Helical minibinder design against an Actinomycetes PH domain-containing protein

This site on a PH domain-containing protein from Actinomycetes poses a mixed chemical problem. Its strands are rich in glycine and threonine, which offer little side chain to grip, while its loops carry charges of both signs. The binder is a 71-residue minibinder with two helices. Structures and outcomes here are all computational: a prediction, not an assay, decides each result.

Target: MIDFNTTFTKMGDMGHGEANTLLDGLLLDGETVHAAFTGTRGWVAFTDRRVIIVTAQGITGKKKDYTTLPYSGIRAASVDTTNGFDADANMELRIGDLGFSGLVGTATPCKIRLEFVPGVDVRDLERFVVDRIL

Starting binder: HEEEEEEEEKILLYIIDFLIDEHDKFMDKMEPRIRRLEKIDPEEAKKMYKELKRYNNKFVKTIYKMYDLLD

Predicted starting complex, target first:
């Protein structure tokens, strides 16, 4: 299961061909991938409909967890560009109430942090996400 | 035996986790060094960032191939 306080470090670009292969059978009819990223903790795809988060974490390491995060579930998207490089940006997605993991009595914030390797066009990604949230 | 396979799997996962941790440390150390180069020669720093990104992507693919060994 994904931990909604997870940081995905060293995320690099994933080609659209590779992304479509990995998402084969998971995309809805007409759903297109805008951008996809891969890292050692898993990979993340931003489609025209949702964010798909795939993790390889678990006791055995064999199990992959697929999580759908609709854009309507994202309360805020922030980008940190303090390093002064176009590709040296990080993105944080703050998530609203998911309603299934003990929201009552839980004080843990729900967010996903993506830290990209230098050279990734995070500004394009931010624009895309903002357009989908509004 | 199943117990031996579980022990081997735990060792493989430990090795993979170790590699990931060391890779993250390496990447963190490289960033400020290339940023220093950028102040002197921005175009060369761009080239170095491109190569570091390529290295990172290859490393990630290697990690996923190592996870496949658990199958």
């Amino acid at each position: 299961m994904i931990d909604f306080n997870t940081t995905f470090t060293k995320m690099g670009d994933m080609g659209h061909g590779e992304a479509n292969t990995l998402l084969d059978g998971l995309l809805l009819d007409g759903e297109t991938v805008h951008a996809a990223f891969t890292g050692t903790r898993g990979w993340v795809a931003f489609t025209d409909r949702r964010v798909i988060i795939v993790t390889a974490q678990g006791i055995t390491g064999k199990k992959k967890d697929y999580t759908t995060l609709p854009y309507s579930g994202i309360r805020a998207a922030s980008v940190d560009t303090t390093n002064g490089f176009d590709a040296d940006a990080n993105m944080e997605l703050r998530i609203g109430d998911l309603g299934f993991s003990g929201l009552v009595g839980t004080a843990t914030p729900c967010k996903i942090r993506l830290e990209f390797v230098p050279g990734v066009d995070v500004r394009d990604l931010e624009r895309f996400v903002v357009d989908r949230i509004l | 035996h199943e117990e031996e396979e579980e022990e081997e799997e735990k060792i493989l996962l430990y090795i993979i986790d170790f590699l990931i941790d060391e890779h993250d440390k390496f990447m963190d150390k490289m960033e400020p060094r290339i940023r220093r180069l950028e102040k002197i020669d921005p175009e060369e720093a761009k080239k170095m960032y491109k190569e570091l990104k390529r290295y990172n992507n290859k490393f990630v693919k290697t990690i996923y191939k190592m996870y496949d060994l658990l199958d």

Each variant is built on the reference, the best design so far, and compared with it. Swapped positions always belong to the binder, and the residues they contact belong to the target.

The first variant swaps Y to W at position 64 in helix 2, where tyrosine hydrogen-bonds to the backbone of target G39 and G42 and rests against W43. The swap is predicted to benefit binding and is carried forward. Tryptophan keeps the G39 bond and covers G42, W43, A56 and K64, so its broader ring probably fits this patch of small residues better.

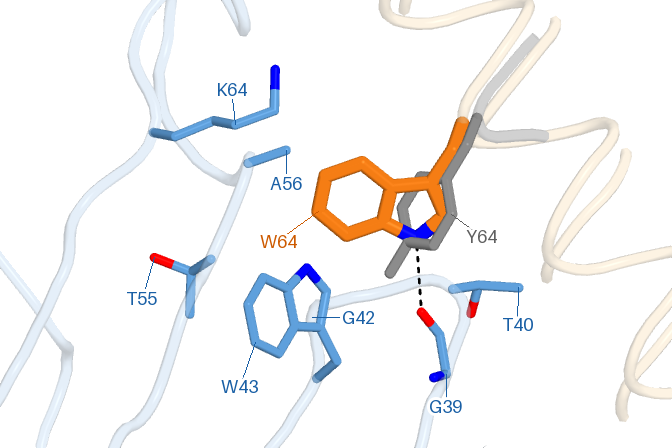
Y to W at position 64 near target G39, W43 and A56, with the old side chain gray, the new one orange and the target blue. Dashes in these pictures mark polar contacts in a single prediction; the text follows the consensus of the predictions, so the two can differ.

Next comes N to Y at position 56, where asparagine bonds to the backbone of target K10 and touches V117. Predicted binding worsens sharply. No reliable pose emerges; the ring may be hard to accommodate among its present neighbours.

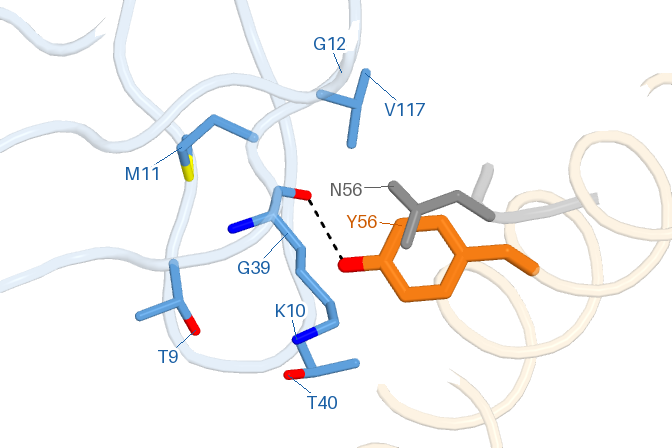
N to Y at position 56, with target K10, T40 and V117.

Another variant combines E to M at position 31, N to R at 57, W to F at 64 and Y to R at 67. Binder E31 lies near the like-charged target D88, while the others bond to the backbone of D13, G39 and T40, respectively. Binding-wise, the variant is predicted to be badly impaired. Its placement is uncertain, though lost backbone bonds could contribute.

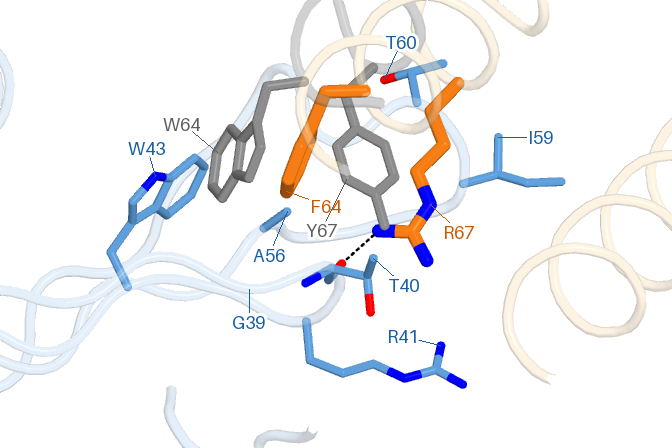
W to F at position 64 and Y to R at 67, with target G39, T40 and W43.

The next swaps are D to A at position 28, Y to L at 49, K to A at 61 and L to S at 70. Binder D28 pairs with target K10, Y49 leans on P118, and the others only graze the target. The variant is predicted to perform far worse than the reference. It has no dependable pose, but removing the K10 salt bridge is a plausible cost.

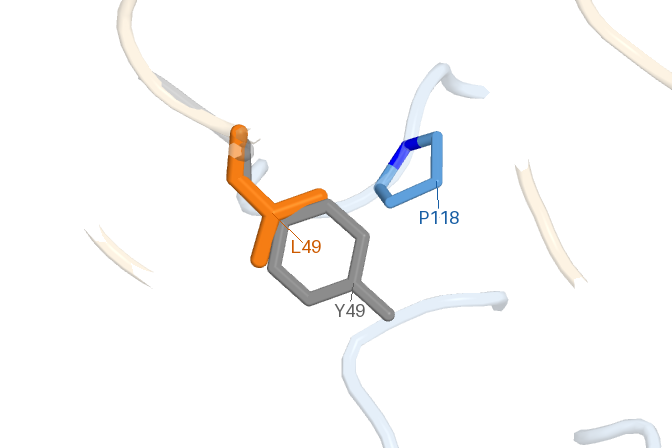
Y to L at position 49 beside target P118, overlaid on the reference pose.

A related set is I to V at position 20, D to G at 28, R to L at 35 and Y to Q at 49. In order, the old residues contact target T40 and R41, pair with K10, brush N83 and D88, and touch P118. These swaps are expected to make binding much weaker. The complex is unresolved; glycine removes a charge and may also loosen helix 1.

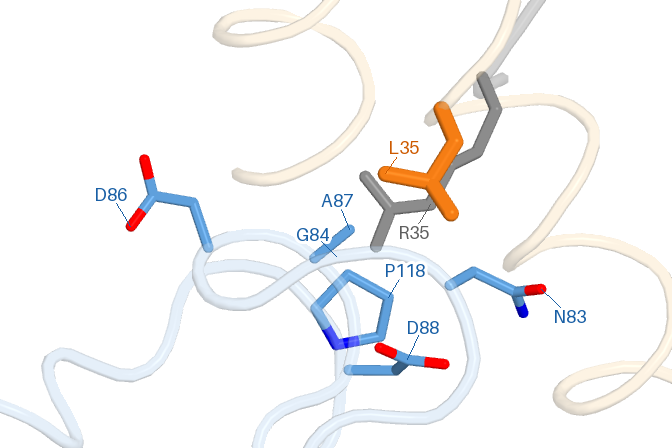
R to L at position 35, with target N83, D86 and D88.

Along helix 2, a variant makes Y to Q at position 49, K to V at 53, N to Y at 56 and Y to W at 67. Binder Y49 touches P118, K53 pairs with D13 and meets V117, and N56 and Y67 bond to the backbone of K10 and T40, respectively. This form is computed to perform far better and becomes the reference.

Binder Q49 and V53 still contact P118 and V117. Y56 keeps the backbone bond while lying against K10, T40 and V117, and W67 keeps its own while reaching from A56 to Q57. Since Y56 alone fares poorly, context evidently matters. The shorter V53, a turn away, may make room for it, but no single swap can take the credit.

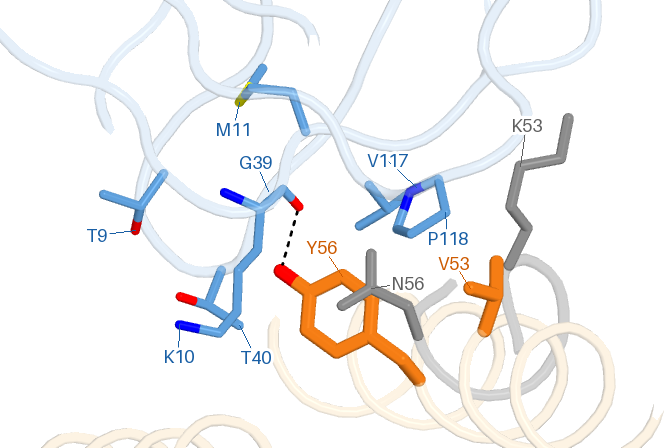
N to Y at position 56 and K to V at 53, with target K10, T40 and V117.

Next are D to H at position 21, Q to M at 49, K to T at 61 and W to F at 64. Binder D21 pairs with R41, Q49 touches P118, K61 grazes E18, and W64 bonds to G39. Together the swaps are predicted to be highly detrimental to binding. Without a trustworthy pose, the lost acid and indole hydrogen bond are only suspects.

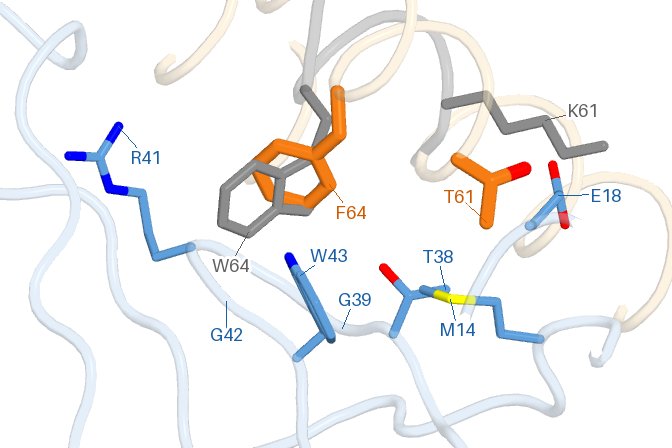
W to F at position 64 and K to T at 61, with target E18, G39 and W43.

Near the C-terminus come I to T at position 63, W to F at 67, D to E at 68 and D to Q at 71. The first two old residues engage target T40, and both aspartates pair with target K64. Modelled binding worsens greatly, leaving no clear pose. Phenylalanine cannot donate the side-chain hydrogen bond to T40, which may contribute.

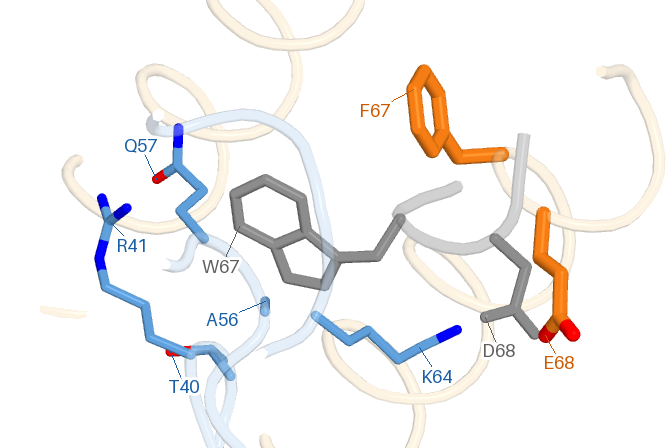
W to F at position 67 and D to E at 68, overlaid on the reference pose near target T40, Q57 and K64.

Another variant has P to A at position 32, E to K at 38, N to L at 57 and D to Q at 71. Binder P32 and E38 lack stable contacts, N57 skims G12, and D71 pairs with K64. Predicted binding is improved, and all four swaps are kept. A32 stays off the interface, K38 pairs with D86, and L57 settles on G12. Q71 bonds to the backbone of target K62 and K64. Any of these new contacts could help, as could removing a proline from helix 1.

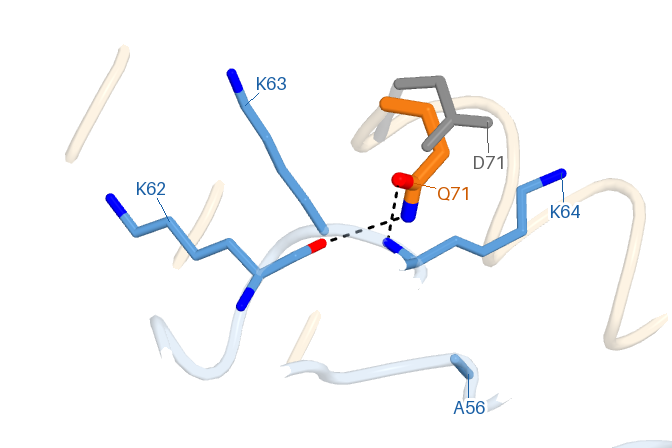
D to Q at position 71, with target K62, K63 and K64.

The following swaps are E to Q at position 6, K to R at 38, K to H at 61 and W to N at 64. Binder E6 and K61 lightly touch K62 and E18, K38 pairs with D86, and W64 covers the patch around W43. The variant is predicted to perform worse than the reference. Q6 and R38 hold no lasting contact, H61 still grazes E18, and N64 bonds to T38. Losing the ring's packing and the D86 pairing probably outweighs that new bond.

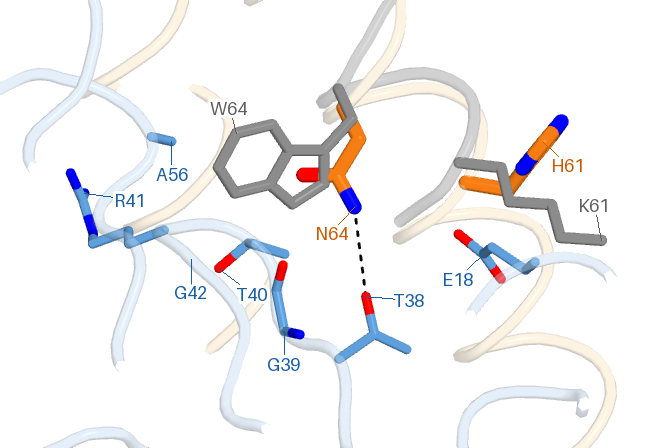
W to N at position 64 and K to H at 61, with target E18, T38 and G39.

Then come I to E at position 20, K to L at 46, W to S at 67 and L to I at 70. Binder I20 and W67 both engage T40, K46 has no regular partner, and L70 brushes K62. The swaps are expected to weaken binding greatly. No convincing pose results, perhaps because nonpolar cover around target T40 is stripped away.

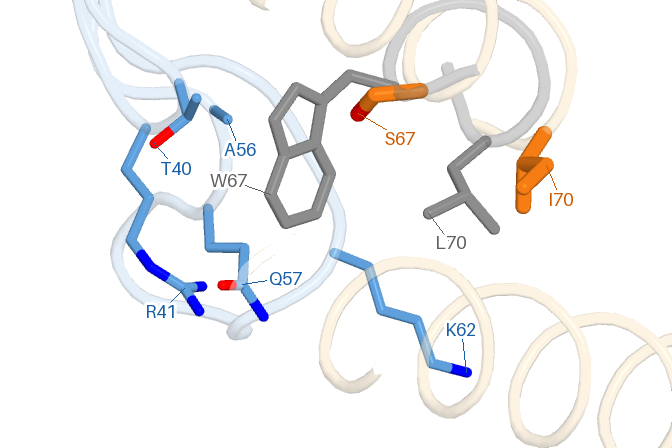
W to S at position 67 and L to I at 70, overlaid on the reference pose near target T40, Q57 and K62.

A single swap, K to R at position 46, alters a residue without a steady target partner. This form is computed to perform on a par with the reference and is not kept. Arginine reaches target D86, but binder K38 already pairs with that acid, so another salt bridge may add little.

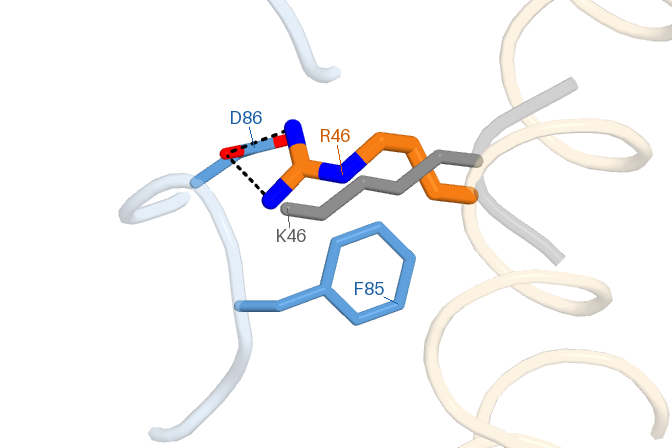
K to R at position 46, with target F85 and D86.

The next variant makes D to Q at position 17, F to Q at 59, V to A at 60 and L to F at 70. Binder D17 pairs with R41, F59 rests on T40, V60 covers T38 and G39, and L70 skims K62. The set is predicted to be very detrimental to binding. Its pose is uncertain, but reduced packing and a lost salt bridge are likely costs.

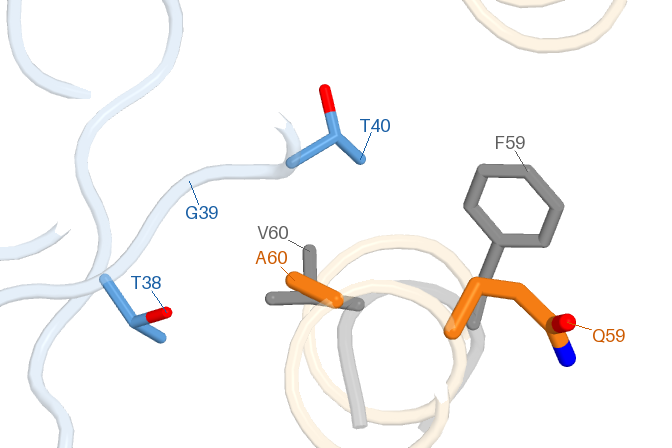
V to A at position 60 and F to Q at 59, with target T38, G39 and T40.

Swapping K to E at position 29 reverses a helix 1 charge that has no persistent target contact. Predicted binding holds, and the reference stays. Glutamate finds no partner either, which probably explains the indifference.

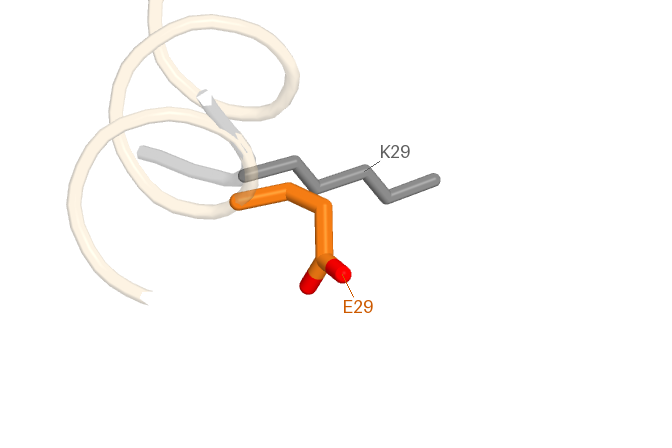
K to E at position 29, with no target residue near enough to draw.

Another set is D to Q at position 24, Q to Y at 49, Y to E at 56 and V to N at 60. Binder D24 and Y56 lie against K10, Q49 against P118, and V60 against T38 and G39. Binding is predicted to be severely impaired, with no settled pose. Polar residues at 56 and 60 may be costly to bury.

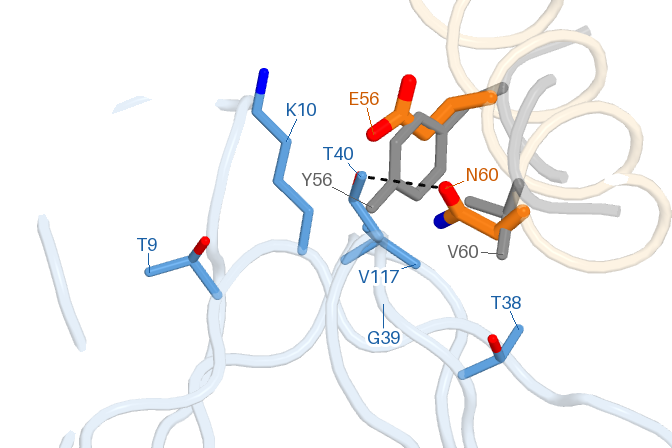
V to N at position 60 and Y to E at 56, with target K10, G39 and T40.

Swapping I to T at position 34 changes a helix 1 residue with no stable target contact. The variant is predicted to perform on par with the reference and is not adopted. Threonine likewise stays out of the interface.

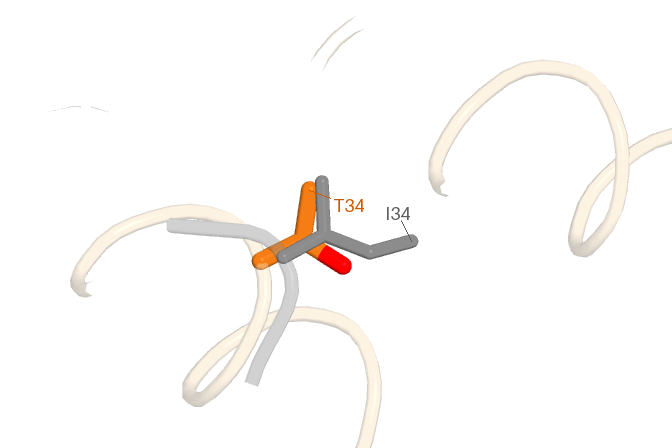
I to T at position 34, with no target residue in drawing range.

The best design overall is the ninth variant, predicted to bind far better than the start. It carries A32, K38, Q49, V53, Y56, L57, W64, W67 and Q71.

Final binder: HEEEEEEEEKILLYIIDFLIDEHDKFMDKMEARIRRLKKIDPEEAKKMQKELVRYYLKFVKTIWKMWDLLQ

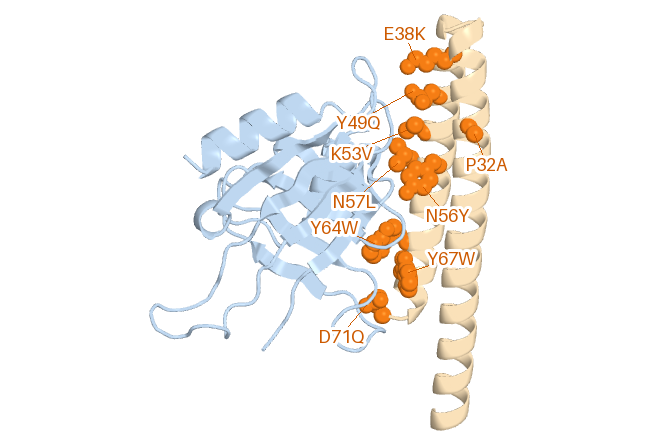
The final complex, with the target pale blue, the binder pale orange and side chains changed from the start as orange spheres.

The predictions favor a helix 2 face whose aromatics both pack and hydrogen-bond to target backbone: W64 to G39, W67 to T40, and Y56 to K10, the last favored only in designs that also carry V53 and W67. Nonpolar binder residues I20, F59, V60 and I63 cover the target from T38 to R41, while V53 and L57 meet V117 and G12. Around this core, the modelled binder sets acids against target bases: E9 with K62, D17 and D21 with R41, D28 with K10, and D68 with K64. Binder K38 complements D86, and Q71 holds loop backbone.

The predictions disfavor shrinking the tryptophans, making the core polar or removing the acids facing R41 and K10, although that evidence comes from combined swaps. Single swaps at peripheral positions 29, 34 and 46 make little predicted difference.